Substitutions in a nanobody modelled against a DUF2147 protein

The target was a protein containing a DUF2147 domain, a domain of unknown function.

Target sequence: MHKRSWIALALAAATSAAMAQATPQGLWRTIDDETGKEKSLVRIVDNAGVFGGRIEKLLDPSKQDAKCDKCSDARKGQPVLGMTIIENVRKNADEPYWDGGTILDPNNGKSYRVRLTPKDGGKTLEVRGFIGPFYRNQTWQRVE

Starting nanobody: EVQLVESGGGLVQAGGSLRLSCVASGISIKYVPLAWYRQPPGNERDWVATILEDQIAYADSVKGRFTVSRDNAKNTLYLQMNSLEPEDTATYYCWDEFRDIWGQGTLVTVSS

Structure prediction before any mutation:
Amino acid sequence: MHKRSWIALALAAATSAAMAQATPQGLWRTIDDETGKEKSLVRIVDNAGVFGGRIEKLLDPSKQDAKCDKCSDARKGQPVLGMTIIENVRKNADEPYWDGGTILDPNNGKSYRVRLTPKDGGKTLEVRGFIGPFYRNQTWQRVE
Amino acid sequence: EVQLVESGGGLVQAGGSLRLSCVASGISIKYVPLAWYRQPPGNERDWVATILEDQIAYADSVKGRFTVSRDNAKNTLYLQMNSLEPEDTATYYCWDEFRDIWGQGTLVTVSS
């Protein structure tokens, strides 16, 4: 005879992101600094501690067929859409950022040393490109 | 089309001052690394100074005598040159590093 219904509490395993440091992994919206317009979506993935990023979407309808004409490596003349632009970035041992890799600018075909720093609880990513002893920051917005 | 146009060069006596200008068109100088280079007669181009946003660096040979600045509203980069010496004689160029674009240069002659 069935005597009682047990209420199964669904334990939501809330593995709180508040206990884990945010990483650069994700989908990020980029902005053209000169125009202020949305430029692309870049997907950054963690492959066994090595972070890479590729352009997953171009947000300017007029740029969908853009190619890296000025690239000097195997990317020369290849479509910008789908291109790997961030390579070999790793967590710095003692600092709250990822570095040691590069970012390609498809517009001029040049690669720069890069530092990636999650900010605002992981909602934004500071992307610091190094130009000799100087640097330039961009802020990317998390989409996913 | 991106252009850089230098001006303000001329003949000046040692100890004097000049201010060079580099007017940019087709870009906003606010967002780009811009540099001054100089080419003494018969020599290679030498780096003088670079500005990116609020970051400025100078070659040792010009520190304390030269000052880089810019006016974003006029889209113009400046080089203030004080205490000029004969070895400062050169053609001075501005350079957009992102686009690898040079101006045509302006000649500075410092007489003793």

The site comprised the target's strand residues K110, Y112, I131, F134, Y135 and R136, together with loop residues D33, E34, K70, N108 and P133. Numbering runs sequentially along each chain, without an antibody scheme, and all substitutions were in the nanobody. Every structure and every effect on binding came from a prediction model, and nothing was measured. Each mutant was compared with its parent, the best design up to that point. The first parent, the starting nanobody, could not be placed on the target with confidence.

L52S+I56V scored below the parent. Both substitutions shortened aliphatic side chains in CDR2, and the serine also added polarity. Neither design had a reliable pose, so there were no contacts to explain the difference.

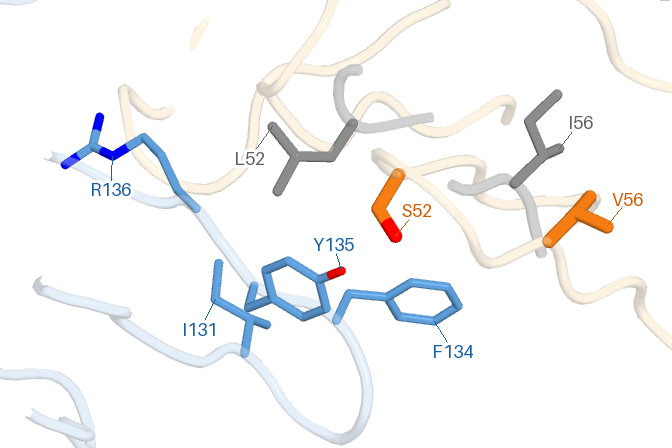
L52S+I56V near target I131, F134, Y135 and R136, with old side chains in gray, new ones in orange and target residues in blue. Dashes in these pictures mark polar contacts in a single prediction; the discussion ignores those that don't recur across predictions.

Y31W+P33W was predicted to be harmful. Two tryptophans gave CDR1 more aromatic surface, but the nanobody still found no definite position on the target, leaving the cause unclear.

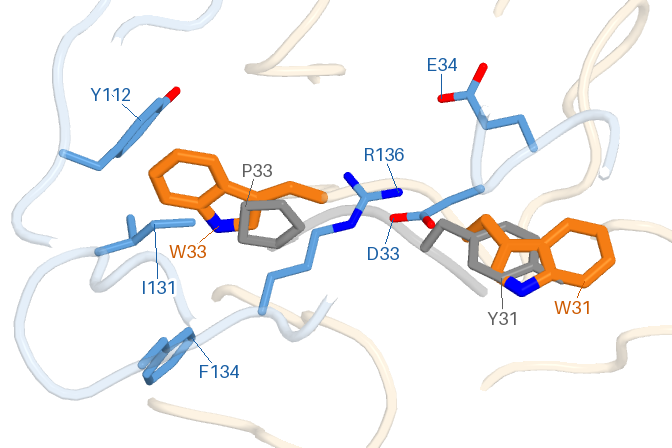
Y31W+P33W with target D33, E34, Y112, I131, F134 and R136.

Y31I+P33M scored far above the parent and replaced it. A defined complex now appeared, with I31 lying against target E34 and M33 against target I131 and F134. Methionine is nonpolar and flexible, which plausibly let it fit this hydrophobic pair, although the gain could not be divided between the two substitutions.

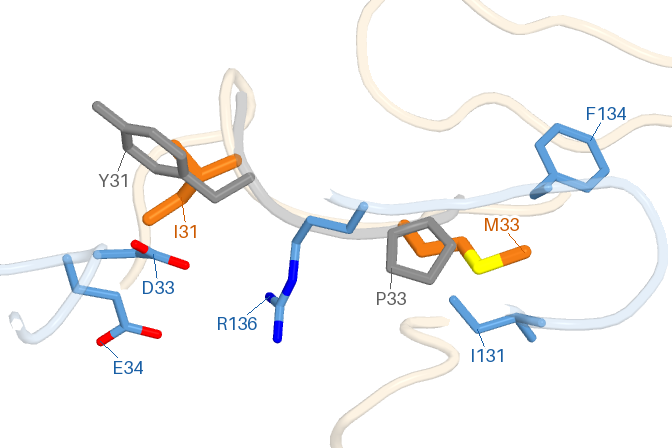
Y31I+P33M with target D33, E34, I131, F134 and R136.

I31D+M33F was strongly disfavored by the calculation. The parent's contacts from these positions to target E34, I131 and F134 gave way to an uncertain pose. Aspartate would have brought a negative charge up to E34, and a rigid ring may have fitted less well than methionine. Either could have been responsible.

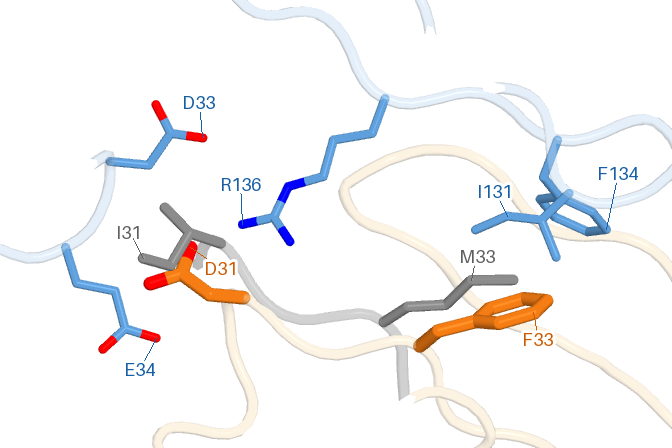
I31D+M33F with target D33, E34, I131, F134 and R136.

F98K+D100I, in CDR3, scored far below the parent. F98 had rested on target I131 and R136. Lysine lost that packing, kept the backbone hydrogen bond to target N108 and formed a salt bridge with target E34. I100 reached target K110, where the aspartate had made no stable contact, and the nanobody's E97 gained a hydrogen bond to target Y112. These additions apparently did not make up for removing a ring and an acid near the target's basic residues.

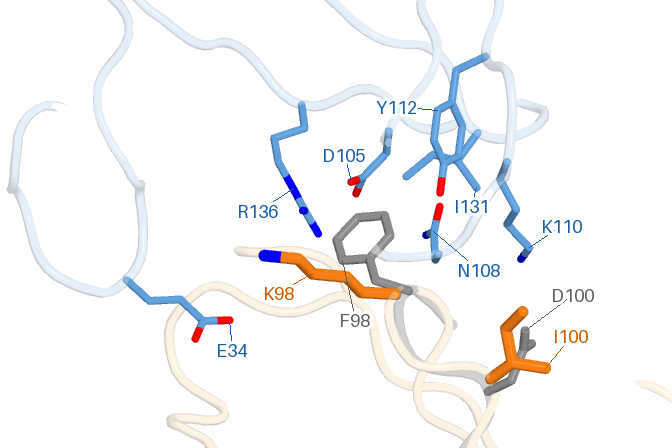
F98K+D100I with target E34, D105, N108, K110, Y112, I131 and R136.

T50D+R99K was predicted to be very harmful. Position 50 in CDR2 still met target F134, but now with a carboxylate, which is costly to shield from water. In CDR3, R99 had formed a salt bridge with target E34, whereas lysine found no lasting partner despite its identical charge. The hydrogen bond from the neighboring F98 backbone to target N108 also went. Arginine's reach and broad guanidinium group may have mattered here.

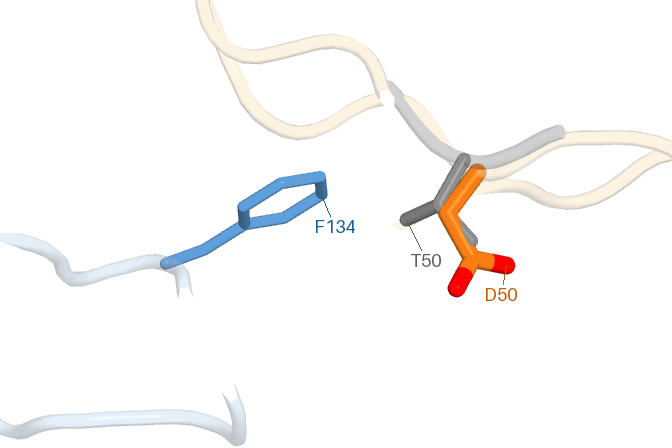
T50D beside target F134.

L52F+E53D scored well below the parent. L52 had lain on target F134, while E53 only grazed target R136. With a larger side chain at 52 and a shorter one at 53, the model could no longer settle on a complex, so the two effects could not be separated.

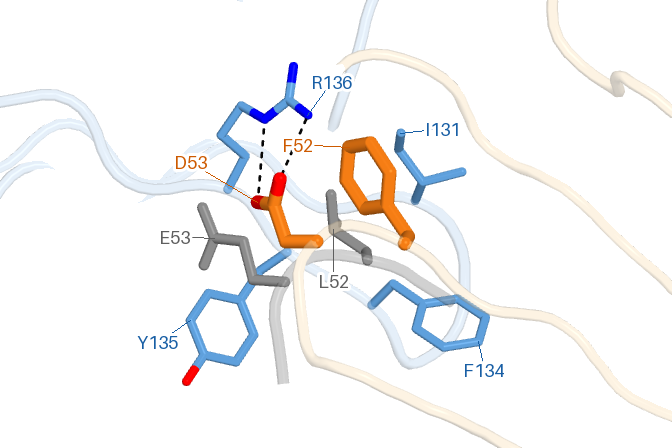
L52F+E53D with target I131, F134, Y135 and R136.

The calculation strongly disfavored Q55Y+D100W, which also left the pose undefined. Q55 in CDR2 had packed against target F134 and Y135 and hydrogen-bonded to the Y135 backbone. Tyrosine probably could not put a polar group where that amide had been. D100 had no persistent contact to lose, but the bulk of tryptophan or the missing charge could have contributed.

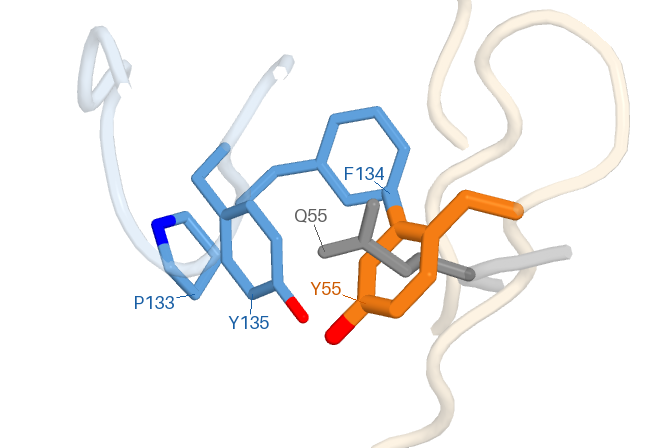
Q55Y with target P133, F134 and Y135.

V32A+A57G was predicted to be helpful and became the parent. Position 32 in CDR1 made no regular target contact as either valine or alanine, and removing the methyl group at 57 in CDR2 reduced packing on target F134 to a slight touch. The contacts did not explain the gain, though smaller residues may have allowed the loops to settle differently.

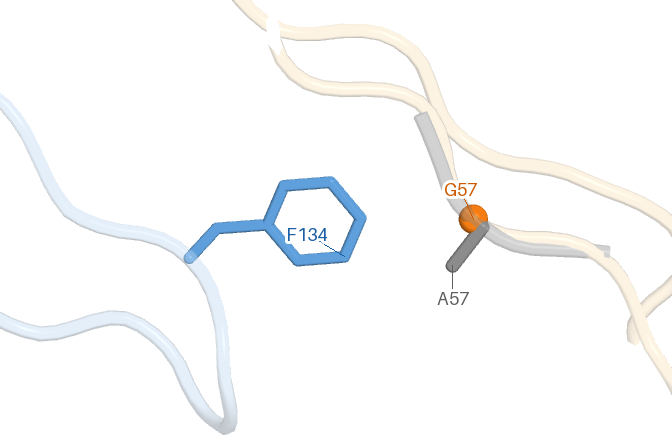
A57G beside target F134.

E53Q+D100N fell far below this parent in score. E53 had just brushed target R136, and glutamine made similarly marginal contacts with target Y135, R136 and N137. Position 100 remained without a stable partner. Since the amides roughly preserved shape while removing two negative charges, weaker attraction to a site bearing K110 and R136 was a reasonable inference.

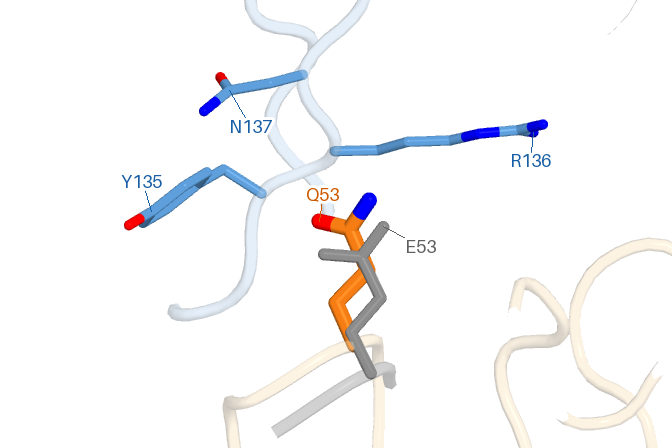
E53Q with target Y135, R136 and N137.

I31F+E53D was favored by the calculation and was carried forward. F31 kept the isoleucine's packing on target D33 and E34 and added a backbone hydrogen bond to target R136. D53 turned the glutamate's glancing contact with R136 into a salt bridge, and the nanobody's L52 now lay against that arginine too. The shorter acid seemed to place its charge better. E53D had scored poorly alongside L52F, which suggested that the ring at 52 had been the trouble, although the parents differed.

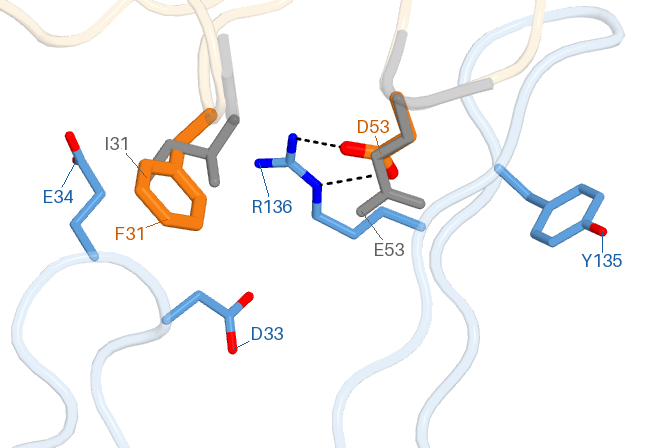
I31F+E53D with target D33, E34, Y135 and R136.

L52F+D53E was predicted to do substantial harm. Leucine had spanned target F134, Y135 and R136, but phenylalanine met only the latter two, and glutamate lost the salt bridge to R136. The F31 backbone hydrogen bond to R136 disappeared, as did a salt bridge that the parent's D100 by now made with target K110. Losses across all three CDRs suggested that the whole nanobody had shifted.

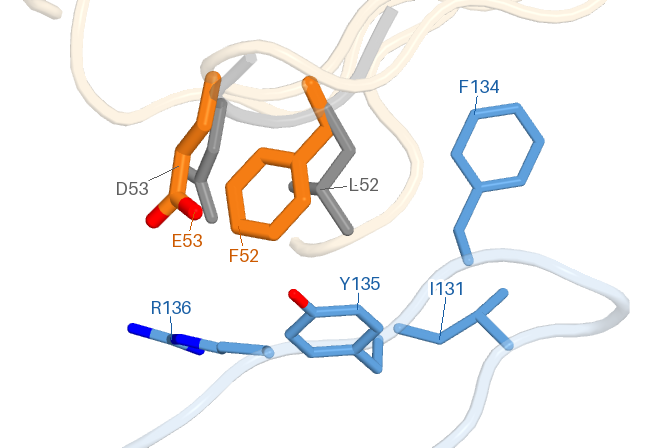
L52F+D53E with target I131, F134, Y135 and R136.

Q55E+I56L scored much lower than the parent, and its placement was unreliable. Q55 had packed on target F134 and Y135 and bonded to the Y135 backbone, whereas I56 had scarcely reached F134. Glutamate resembles glutamine in shape, but it is charged and cannot donate a side-chain hydrogen bond. That seemed the likelier cause, without excluding an effect of leucine on the loop.

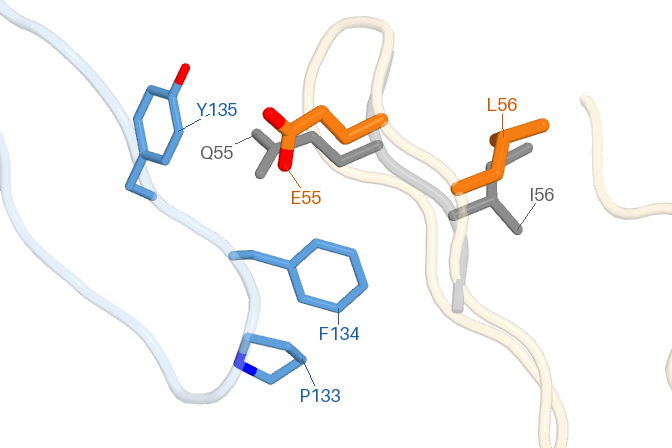
Q55E+I56L with target P133, F134 and Y135.

T50K+G57E was disfavored. Lysine retained the threonine's contact with target F134, and glutamate packed on the ring that glycine had hardly touched. Meanwhile E97 and D100 in CDR3 both lost their salt bridges to target K110. Long charged side chains beside F134 may have displaced the nanobody enough to break those pairs.

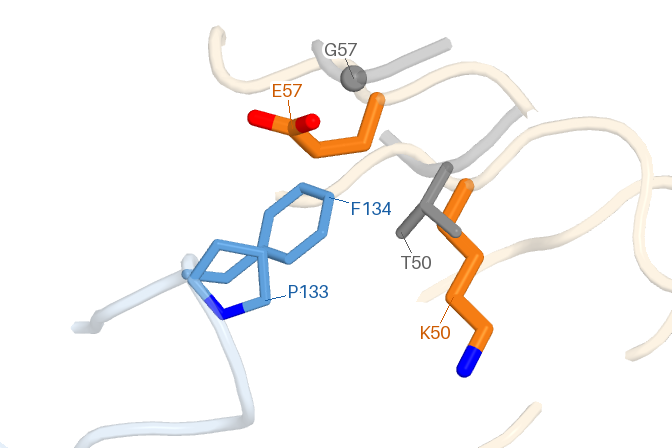
T50K+G57E with target P133 and F134.

M33F+L52M was predicted to be highly harmful, even though both positions stayed hydrophobic. F33 kept contact with target I131 but lost F134, while M52 met the same target residues as leucine, F134, Y135 and R136. The visible change therefore pointed to position 33, in line with the other M33F mutant, but methionine at 52 could also have fitted less snugly.

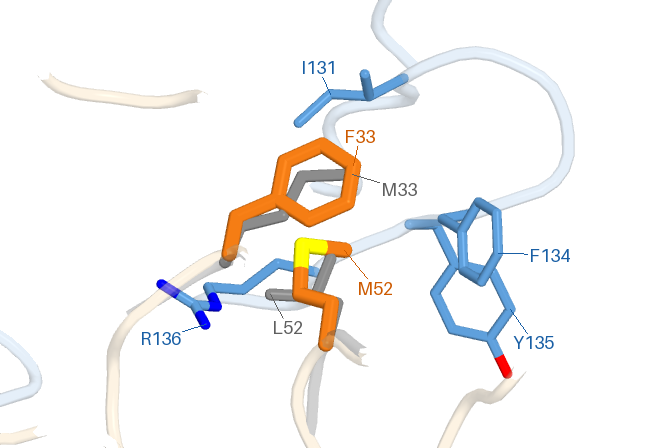
M33F+L52M with target I131, F134, Y135 and R136.

S28Y+L52D scored far below the parent and gave no dependable complex. S28 in CDR1 had only skimmed target E34, whereas L52 had covered target F134, Y135 and R136. An acid might have complemented the arginine, but it would have removed nonpolar packing from the two aromatic residues. The tyrosine's share of the loss was unknown.

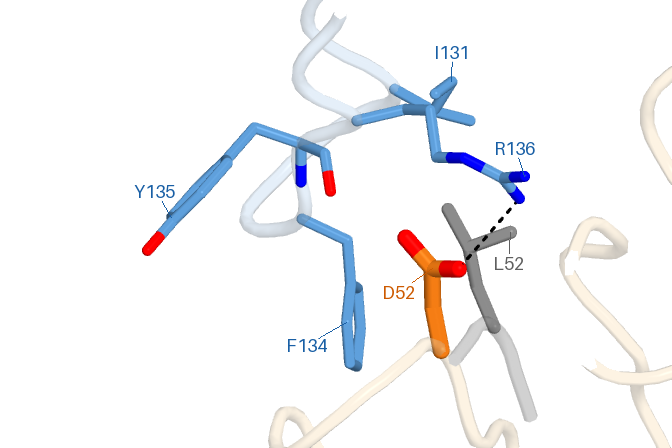
L52D with target I131, F134, Y135 and R136.

S28K+T50Y was heavily disfavored by the calculation. Lysine lost the serine's faint contact with target E34 and made no salt bridge in return. Y50 packed on target F134, as threonine had, but M33 lost its contact with F134 and Q55 its packing on target Y135. The larger ring probably crowded its neighbors out of position.

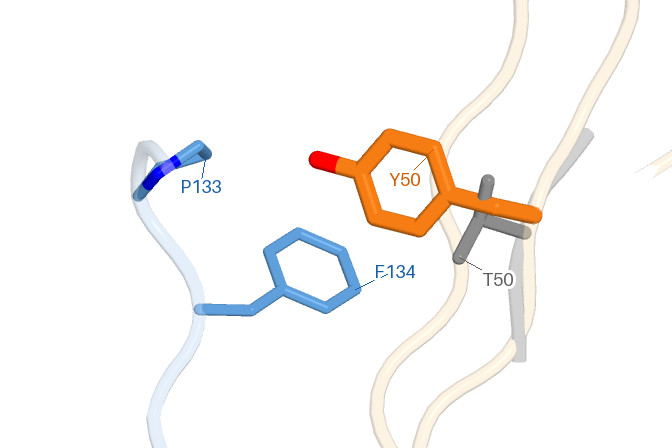
T50Y with target P133 and F134.

The best design overall was the parent established by I31F+E53D. Relative to the starting nanobody it carried Y31F+V32A+P33M+E53D+A57G, scored far higher and had a confidently predicted interface.

Final nanobody: EVQLVESGGGLVQAGGSLRLSCVASGISIKFAMLAWYRQPPGNERDWVATILDDQIGYADSVKGRFTVSRDNAKNTLYLQMNSLEPEDTATYYCWDEFRDIWGQGTLVTVSS

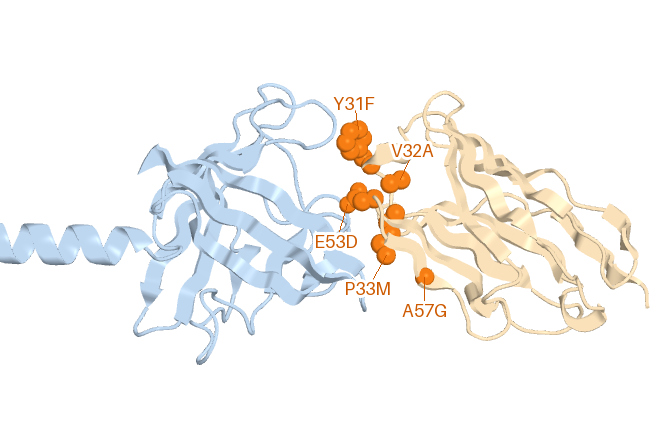
The whole final complex, with the target in pale blue, the nanobody in pale orange and side chains that differ from the start as orange spheres.

The predictions favored a closely fitted, largely nonpolar surface around target F134. The nanobody supplied it with a flexible methionine at 33, which also reached target I131, a small uncharged threonine at 50 and a leucine at 52 extending to target Y135 and R136. Glutamine at 55 added packing and a hydrogen bond to the Y135 backbone. Phenylalanine suited position 31, against target D33 and E34, and small residues were preferred at 32 and 57, for reasons the contacts did not reveal.

Around this center, the calculation favored complementary charges of the appropriate length: aspartate at 53 for target R136, arginine at 99 for target E34, and acids at 97 and 100 for target K110. Backbone hydrogen bonds from F31, E97 and F98 to target R136, K110 and N108, respectively, completed the interface.

Every substitution was made as part of a pair, so preferences at single positions remained inferences. With that caveat, the predictions argued against aromatic rings at 33, 50, 52 and 55, charges beside target F134, an acid at 31, lysine at 98 or 99, and neutralizing the acids at 53 and 100. Close fit appeared to matter more than added bulk or new contacts.